The target is phosphoribosyl-ATP pyrophosphatase from Eubacteriales.

Target sequence: MNQNNVIKDLYEIIEDRKINPGENSYTSYLFEKGLDKILKKVGEECSEVIIGSKNNNKNEIIYEISDLIYHILVLMVEQNIKLEDIEKELSKRREKTGNKKPERIGVDKNS

Starting nanobody, numbered sequentially along the chain: QVQLQESGGGLVQAGGSLRLSCAASGNILSIGWMGWYRQAPGKEREFVAAISRGGSTDYADSVKGRFTISRDNAKNTVYLQMNSLKPEDTAVYYCASAWETYWGQGTQVTVSS

Predicted structure:
């Protein structure tokens, strides 16, 4: 069963807004203002996630996490970072964090 | 599906005020900001203001200090309070989802000198 990849679809829409700014969308506006504006929005959305979590409001948390993801994707497009770059890094970490035997110290704690 | 309906436009003298409303119906679980855009005759549509679900705002430089965007999540409505209107503000104003393609039909604002 194939899943829809909403994140990949969203990334491609954001990319299109940078390349084709003729609609003057909010996304195109962010690229026009540049990196510092985008970084500010990432920070603001991160703060909103924290506030939503402190309020213990699930719907608010979902909305603010979604907005944070959106602005992180805008940042990635601005910096020429592809979704594949992130996937490769995470895949490397998962492979390396398997049940690796320590060689001297750092033995897995006795379970 | 999402439907957006603007209202509150009209004719006003320069220096006056108008308040636009954008009522949303359907399932508003869209990711992103909601915003206002405008299009004057013969010009491209331009960004005016945006607001996040949590209330964070952003404004085009040409309206900053004169326009205020707000939202009432209980009513699924976004507002644009327009003060100190100028003839240059004359346009059709559209409400839209920030990253989706849902748009309202537009409401005319005409500012006479």
């Amino acid at each position: 069963m194939n899943q829809n990849n909403v994140i990949k679809d969203l990334y491609e829409i954001i990319e299109d807004r940078k390349i084709n700014p003729g609609e003057n969308s909010y996304t195109s506006y962010l690229f026009e203002k540049g990196l510092d504006k985008i970084l500010k929005k990432v920070g603001e959305e991160c703060s909103e996630v924290i506030i939503g979590s402190k309020n213990n409001n699930k719907n608010e948390i979902i909305y603010e996490i979604s907005d944070l993801i959106y602005h992180i994707l805008v940042l990635m497009v601005e910096q020429n970072i592809k979704l594949e770059d992130i996937e490769k890094e995470l895949s490397k970490r998962r492979e390396k964090t398997g049940n690796k035997k320590p060689e001297r110290i750092g033995v897995d704690k006795n379970s | 599906q999402v439907q957006l309906q603007e209202s509150g436009g009209g004719l006003v003298q320069a220096g006056g005020s108008l308040r636009l409303s954008c009522a949303a119906s359907g399932n508003i679980l869209s990711i992103g900001w909601m915003g206002w855009y405008r299009q004057a005759p013969g010009k491209e549509r331009e960004f005016v203001a945006a607001i996040s679900r949590g209330g964070s705002t952003d404004y085009a430089d040409s309206v900053k200090g004169r326009f205020t965007i707000s939202r009432d999540n209980a009513k699924n409505t976004v507002y644009l309070q327009m003060n100190s209107l100028k003839p240059e503000d004359t346009a059709v104003y559209y409400c839209a989802s920030a990253w989706e393609t849902y748009w309202g039909q537009g409401t005319q604002v005409t500012v006479s000198s």

All structures and binding effects described here are predicted by a model, and none should be taken as an experimental result.

With tyrosine in place of Gly32 in CDR1, the mutant performs about as well in silico as the starting design, which remains the current lead. The glycine backbone hydrogen-bonds to target Asp67, whereas the tyrosine rests against target Glu60 and Tyr63. The new packing may just offset the lost bond.

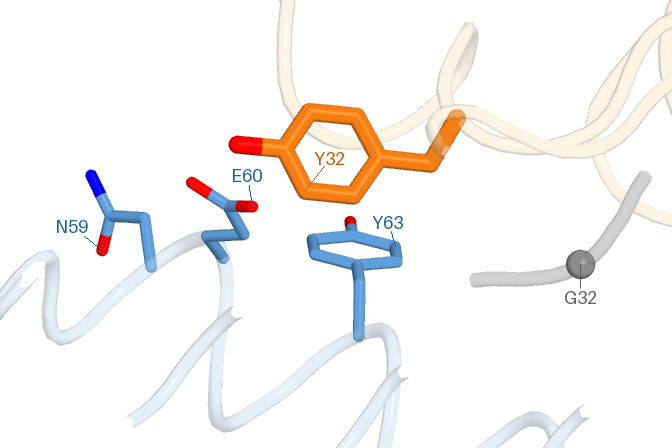
Tyrosine in place of Gly32 near target Asn59, Glu60 and Tyr63, with old side chains gray, new ones orange and target residues blue. Each close-up shows one of several predicted models, with close polar atoms joined by dashes; the discussion ignores those that don't recur across predictions.

Isoleucine in place of Thr57, together with tyrosine in place of Asp58, underperforms by a wide margin in silico. In the current lead, these CDR2 residues differ sharply: Thr57 only grazes target Lys41, while Asp58 forms salt bridges with target Lys37 and Lys41. The mutant cannot be placed reliably on the target. Losing the charge is a plausible cause, though the substitutions are not separated.

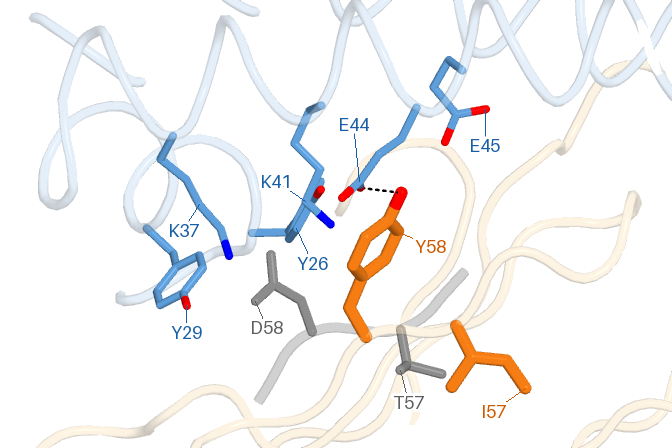
Isoleucine and tyrosine in place of Thr57 and Asp58, with target Tyr26, Tyr29, Lys37 and Lys41.

Combining isoleucine in place of Leu29 (CDR1) with valine in place of Arg53 (CDR2) makes little difference in silico, and neither is kept. Both original residues lie against target Tyr63. Valine preserves that packing and Ile29 makes a backbone hydrogen bond to it, but binder Gly32 loses its bond to target Asp67.

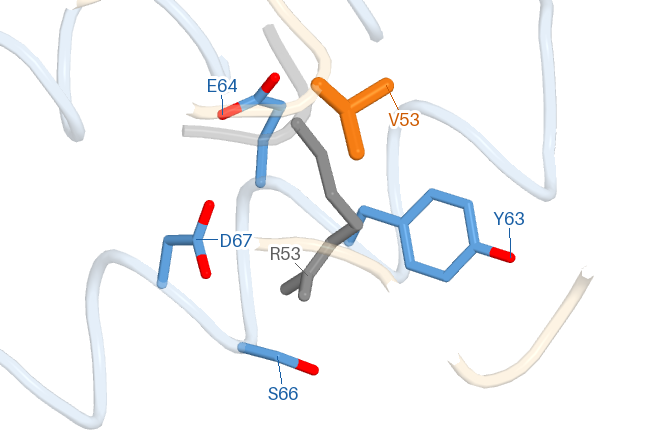
Valine in place of Arg53, beside target Tyr63, Glu64 and Asp67.

A mutant with isoleucine in place of Trp33 in CDR1 outperforms the starting design in silico and becomes the current lead. Tryptophan contacts target Tyr26, Lys41 and His71, hydrogen-bonding to the histidine. Isoleucine sits against target Tyr26 and Asp67, and the Gly32 backbone bond to Asp67 disappears. Since hydrogen bonds are lost, the gain may come from a compact side chain fitting more comfortably.

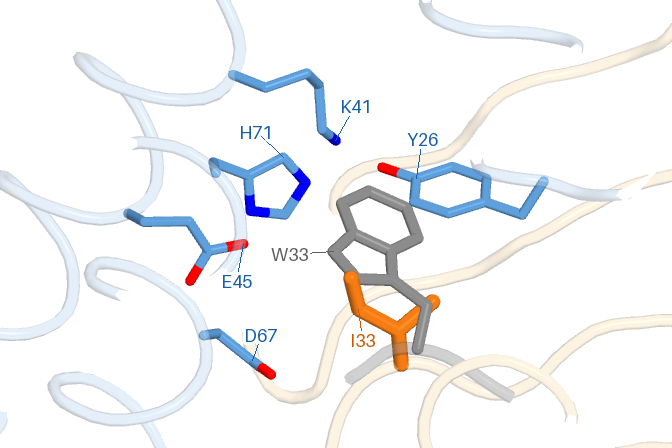
Isoleucine in place of Trp33, among target Tyr26, Lys41, Asp67 and His71.

Threonine in place of Glu100 in CDR3 underperforms in silico. The glutamate forms a salt bridge with target Arg17, touches Ser25 and hydrogen-bonds to the Tyr26 backbone. Short, neutral threonine scarcely reaches Arg17, suggesting that length and negative charge are useful here.

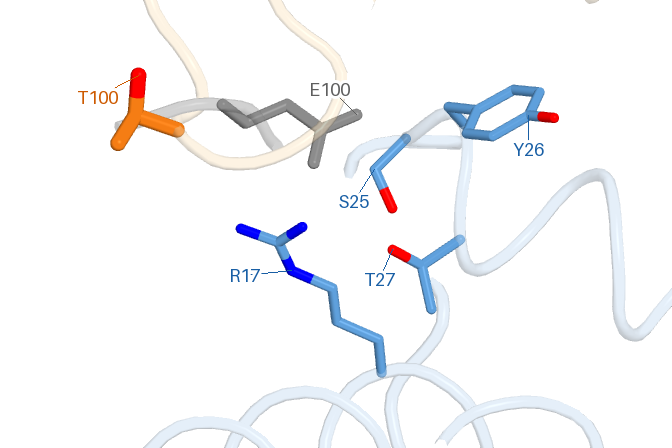
Threonine in place of Glu100, near target Arg17, Ser25 and Tyr26.

Valine in place of Leu29, paired with leucine in place of Ala98 in CDR3, outperforms the current lead in silico, and both are carried forward. Neither original residue contacts the target consistently in that lead. Val29 only brushes target Tyr63, but Leu98 settles against target Tyr26 and Tyr70, and binder Tyr59 gains a backbone hydrogen bond to target Tyr29. Other hydrogen bonds shift or disappear. Burying leucine against aromatic rings could help, although this mutant cannot apportion the credit.

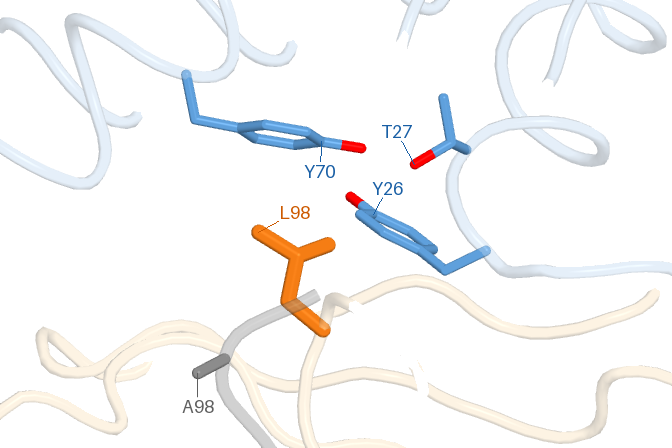
Leucine in place of Ala98, next to target Tyr26 and Tyr70.

With tyrosine in place of Arg53, the mutant outperforms in silico and takes over as the current lead. The arginine's salt bridge to target Glu60 is lost, but the backbone hydrogen bond to Asp67 stays, and packing extends from Tyr63 to include Glu60 and Glu64. A broad ring seems to suit this helical surface better than a flexible positive side chain, despite the nearby acids.

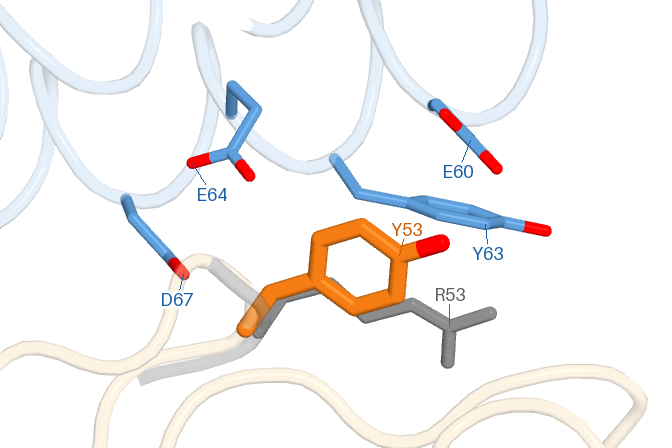
Tyrosine in place of Arg53, with target Glu60, Tyr63, Glu64 and Asp67.

Putting valine in place of Ile33 gives a mutant that underperforms in silico. Isoleucine now touches target Tyr26, Asp67 and Tyr70, while valine, one carbon smaller, reaches only Tyr26. Taken with the tryptophan result, this points to a pocket best filled by a medium-sized hydrophobic residue.

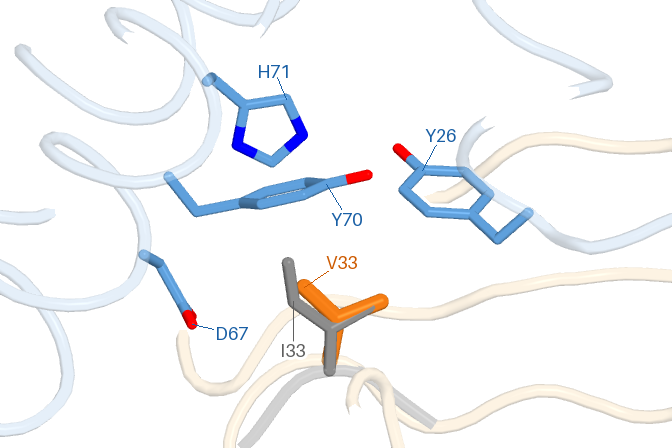
Valine in place of Ile33, near target Tyr26, Asp67 and Tyr70.

Arginine in place of Gly32 underperforms severely in silico. Glycine lightly touches target Asp67, and arginine merely skims Tyr63 and Asp67 without forming a salt bridge. Binder Leu98 also loses its backbone hydrogen bond to target Arg17. These contacts hardly explain so large a drop, and bulk alone is a doubtful cause because tyrosine is tolerated in the starting design.

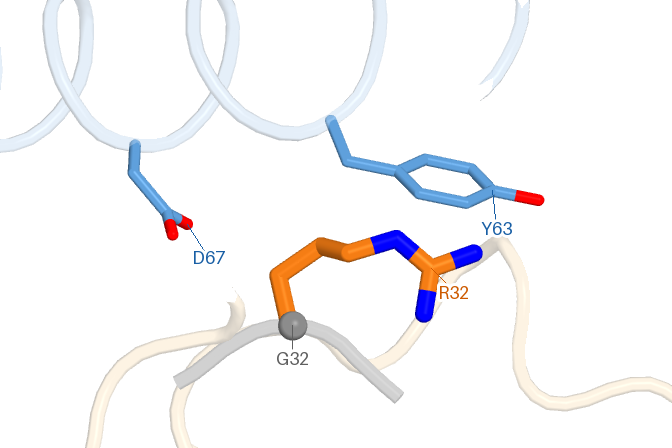
Arginine in place of Gly32, beside target Tyr63 and Asp67.

A CDR2 mutant carrying histidine in place of Ser52 and asparagine in place of Tyr53 underperforms in silico. Serine hydrogen-bonds to target Glu45 and Glu48. Histidine keeps the Glu45 bond, trades Glu48 for Tyr26 and leans on Lys41 and His71. Asparagine gives up the tyrosine's packing and its backbone bond to target Asp67. Either substitution could be responsible.

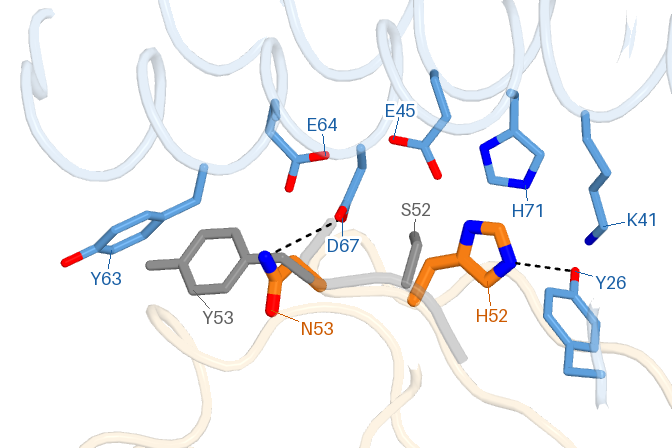
Histidine and asparagine in place of Ser52 and Tyr53, with target Tyr26, Glu45, Tyr63 and Asp67.

Tyrosine in place of Ser56, also in CDR2, underperforms the current lead in silico. The serine hydrogen-bonds to target Lys41, Glu45 and Glu48, whereas tyrosine simply lies against Glu44 and Glu48. This charged patch apparently prefers a small hydroxyl held close to the backbone.

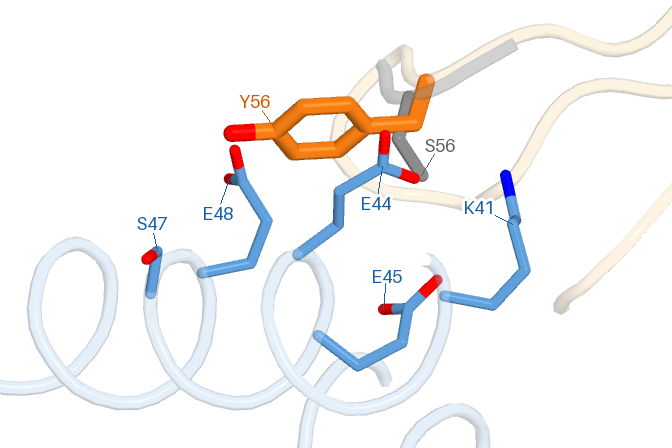
Tyrosine in place of Ser56, among target Lys41, Glu44, Glu45 and Glu48.

In silico performance is essentially unchanged with asparagine in place of Thr57, so threonine stays. Either residue makes only glancing contact with target Lys41, as expected of a peripheral position. Binder Ser52 loses its hydrogen bond to target Glu45 at no evident cost.

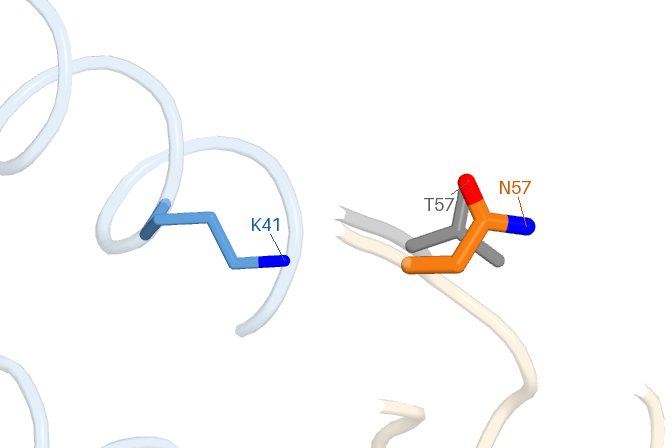
Asparagine in place of Thr57, near target Lys41.

Alanine in place of Leu98, combined with glycine in place of Glu100, underperforms in silico. Ala98 retains the backbone hydrogen bond to target Arg17 but touches Tyr26 instead of Tyr70, and Gly100 cannot form the salt bridge to Arg17. The result agrees with the threonine substitution at position 100, leaving the share due to alanine uncertain.

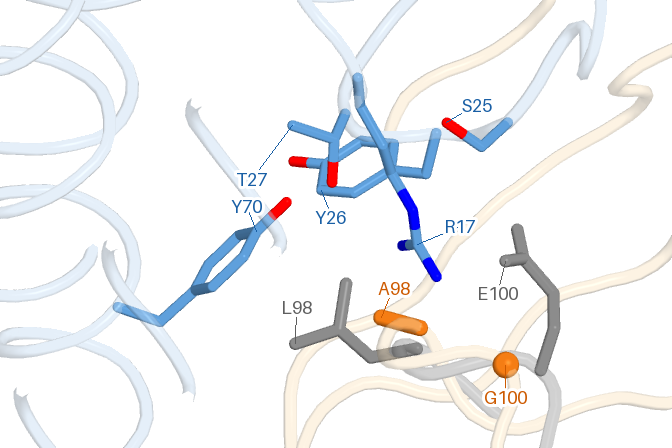
Alanine and glycine in place of Leu98 and Glu100, with target Arg17, Tyr26 and Tyr70.

With phenylalanine in place of Ala50 in CDR2, the mutant heavily underperforms in silico. Alanine already fits against target Tyr26, and the ring reaches His71 as well. Meanwhile, binder Ser56 switches its hydrogen bond from target Glu45 to Glu44, and Leu98 loses its bond to target Arg17. The ring probably crowds a tight space and displaces the binder.

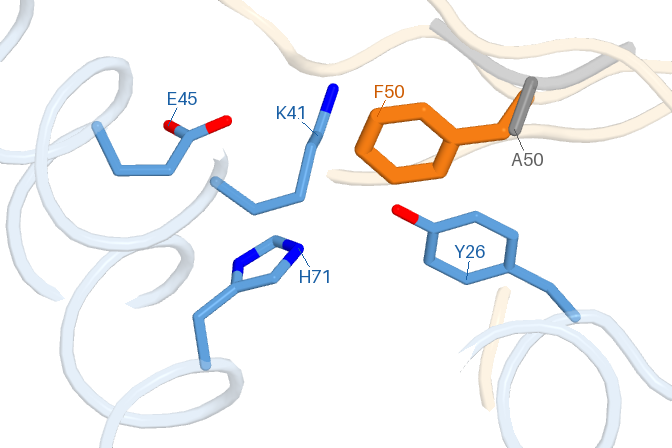
Phenylalanine in place of Ala50, near target Tyr26 and His71.

Asparagine in place of Asp58 underperforms by a large margin in silico. The amide preserves packing on target Tyr26, Tyr29 and Lys41 and hydrogen-bonds to Tyr26 and Lys37, but the salt bridges to Lys37 and Lys41 are gone. Binder Lys64 also comes close to the like-charged target Lys33. Because the shape hardly changes, the negative charge is very likely what matters.

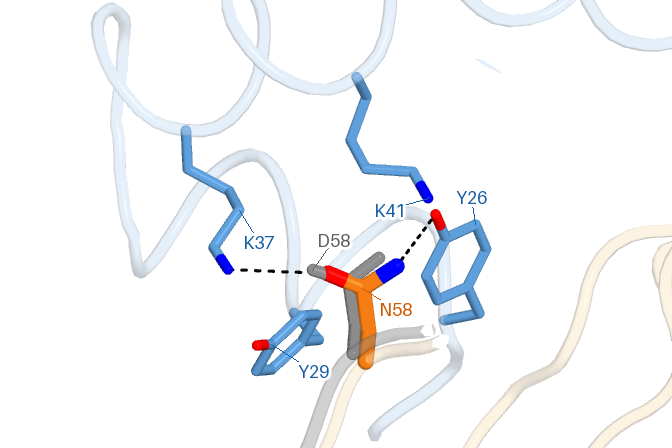
Asparagine in place of Asp58, among target Tyr26, Tyr29, Lys37 and Lys41.

A mutant with isoleucine in place of Leu98 is level with the current lead in silico and is not adopted. Isoleucine keeps contact with target Tyr70 and adds Tyr26, but lacks the backbone hydrogen bond to Arg17, and binder Trp99 slips off Tyr70. The gains and losses appear to balance.

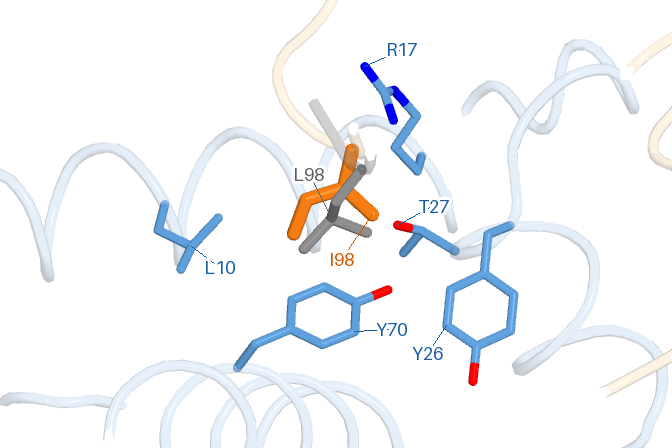
Isoleucine in place of Leu98, with target Arg17, Tyr26 and Tyr70.

Phenylalanine in place of Tyr53, along with tyrosine in place of Asp58, underperforms drastically in silico. No dependable binding geometry emerges, so it is unclear whether phenylalanine could keep the packing on target Glu60, Tyr63 and Glu64. Tyrosine at position 58 cannot form the salt bridges to target Lys37 and Lys41, and every mutant lacking the aspartate fares much worse, making that the likelier cause.

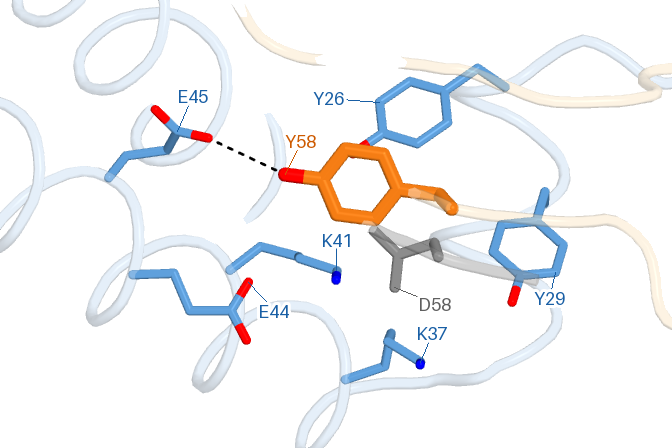
Tyrosine in place of Asp58, near target Tyr26, Tyr29, Lys37 and Lys41.

The best design overall has valine in place of Leu29, isoleucine in place of Trp33, tyrosine in place of Arg53 and leucine in place of Ala98. It far outperforms the starting design in silico, and its interface is predicted with confidence.

Final sequence: QVQLQESGGGLVQAGGSLRLSCAASGNIVSIGIMGWYRQAPGKEREFVAAISYGGSTDYADSVKGRFTISRDNAKNTVYLQMNSLKPEDTAVYYCASLWETYWGQGTQVTVSS

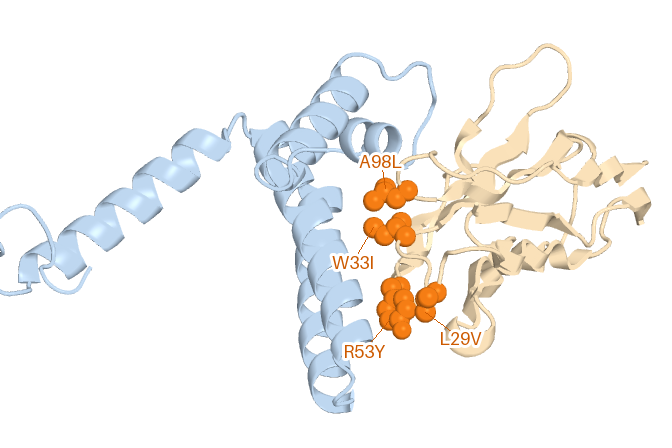
The whole final complex, with the target pale blue, the binder pale orange and side chains that differ from the start shown as orange spheres.

For this target, the predictions favor a close hydrophobic fit around its Tyr26 and Tyr70: on the binder, isoleucine at 33, a small residue at 50, and leucine or isoleucine at 98. They also favor acids facing the target's basic residues, above all binder Asp58 against Lys37 and Lys41, and also Glu100 against Arg17. Tyrosine at binder position 53 suits the helix bearing target Tyr63, while small hydroxyl residues at 56, and perhaps 52, suit target Glu45 and Glu48. Binder Tyr37, Arg45, Phe47 and Asp61 in the framework and Trp99 in CDR3 also carry the modelled interface, but are never substituted.

Binder positions 29 and 57 appear to tolerate modest changes. The predictions argue against removing the charge at 58 or 100, placing aromatic rings at 50 or 56, using tryptophan or valine at 33, and introducing arginine at 32.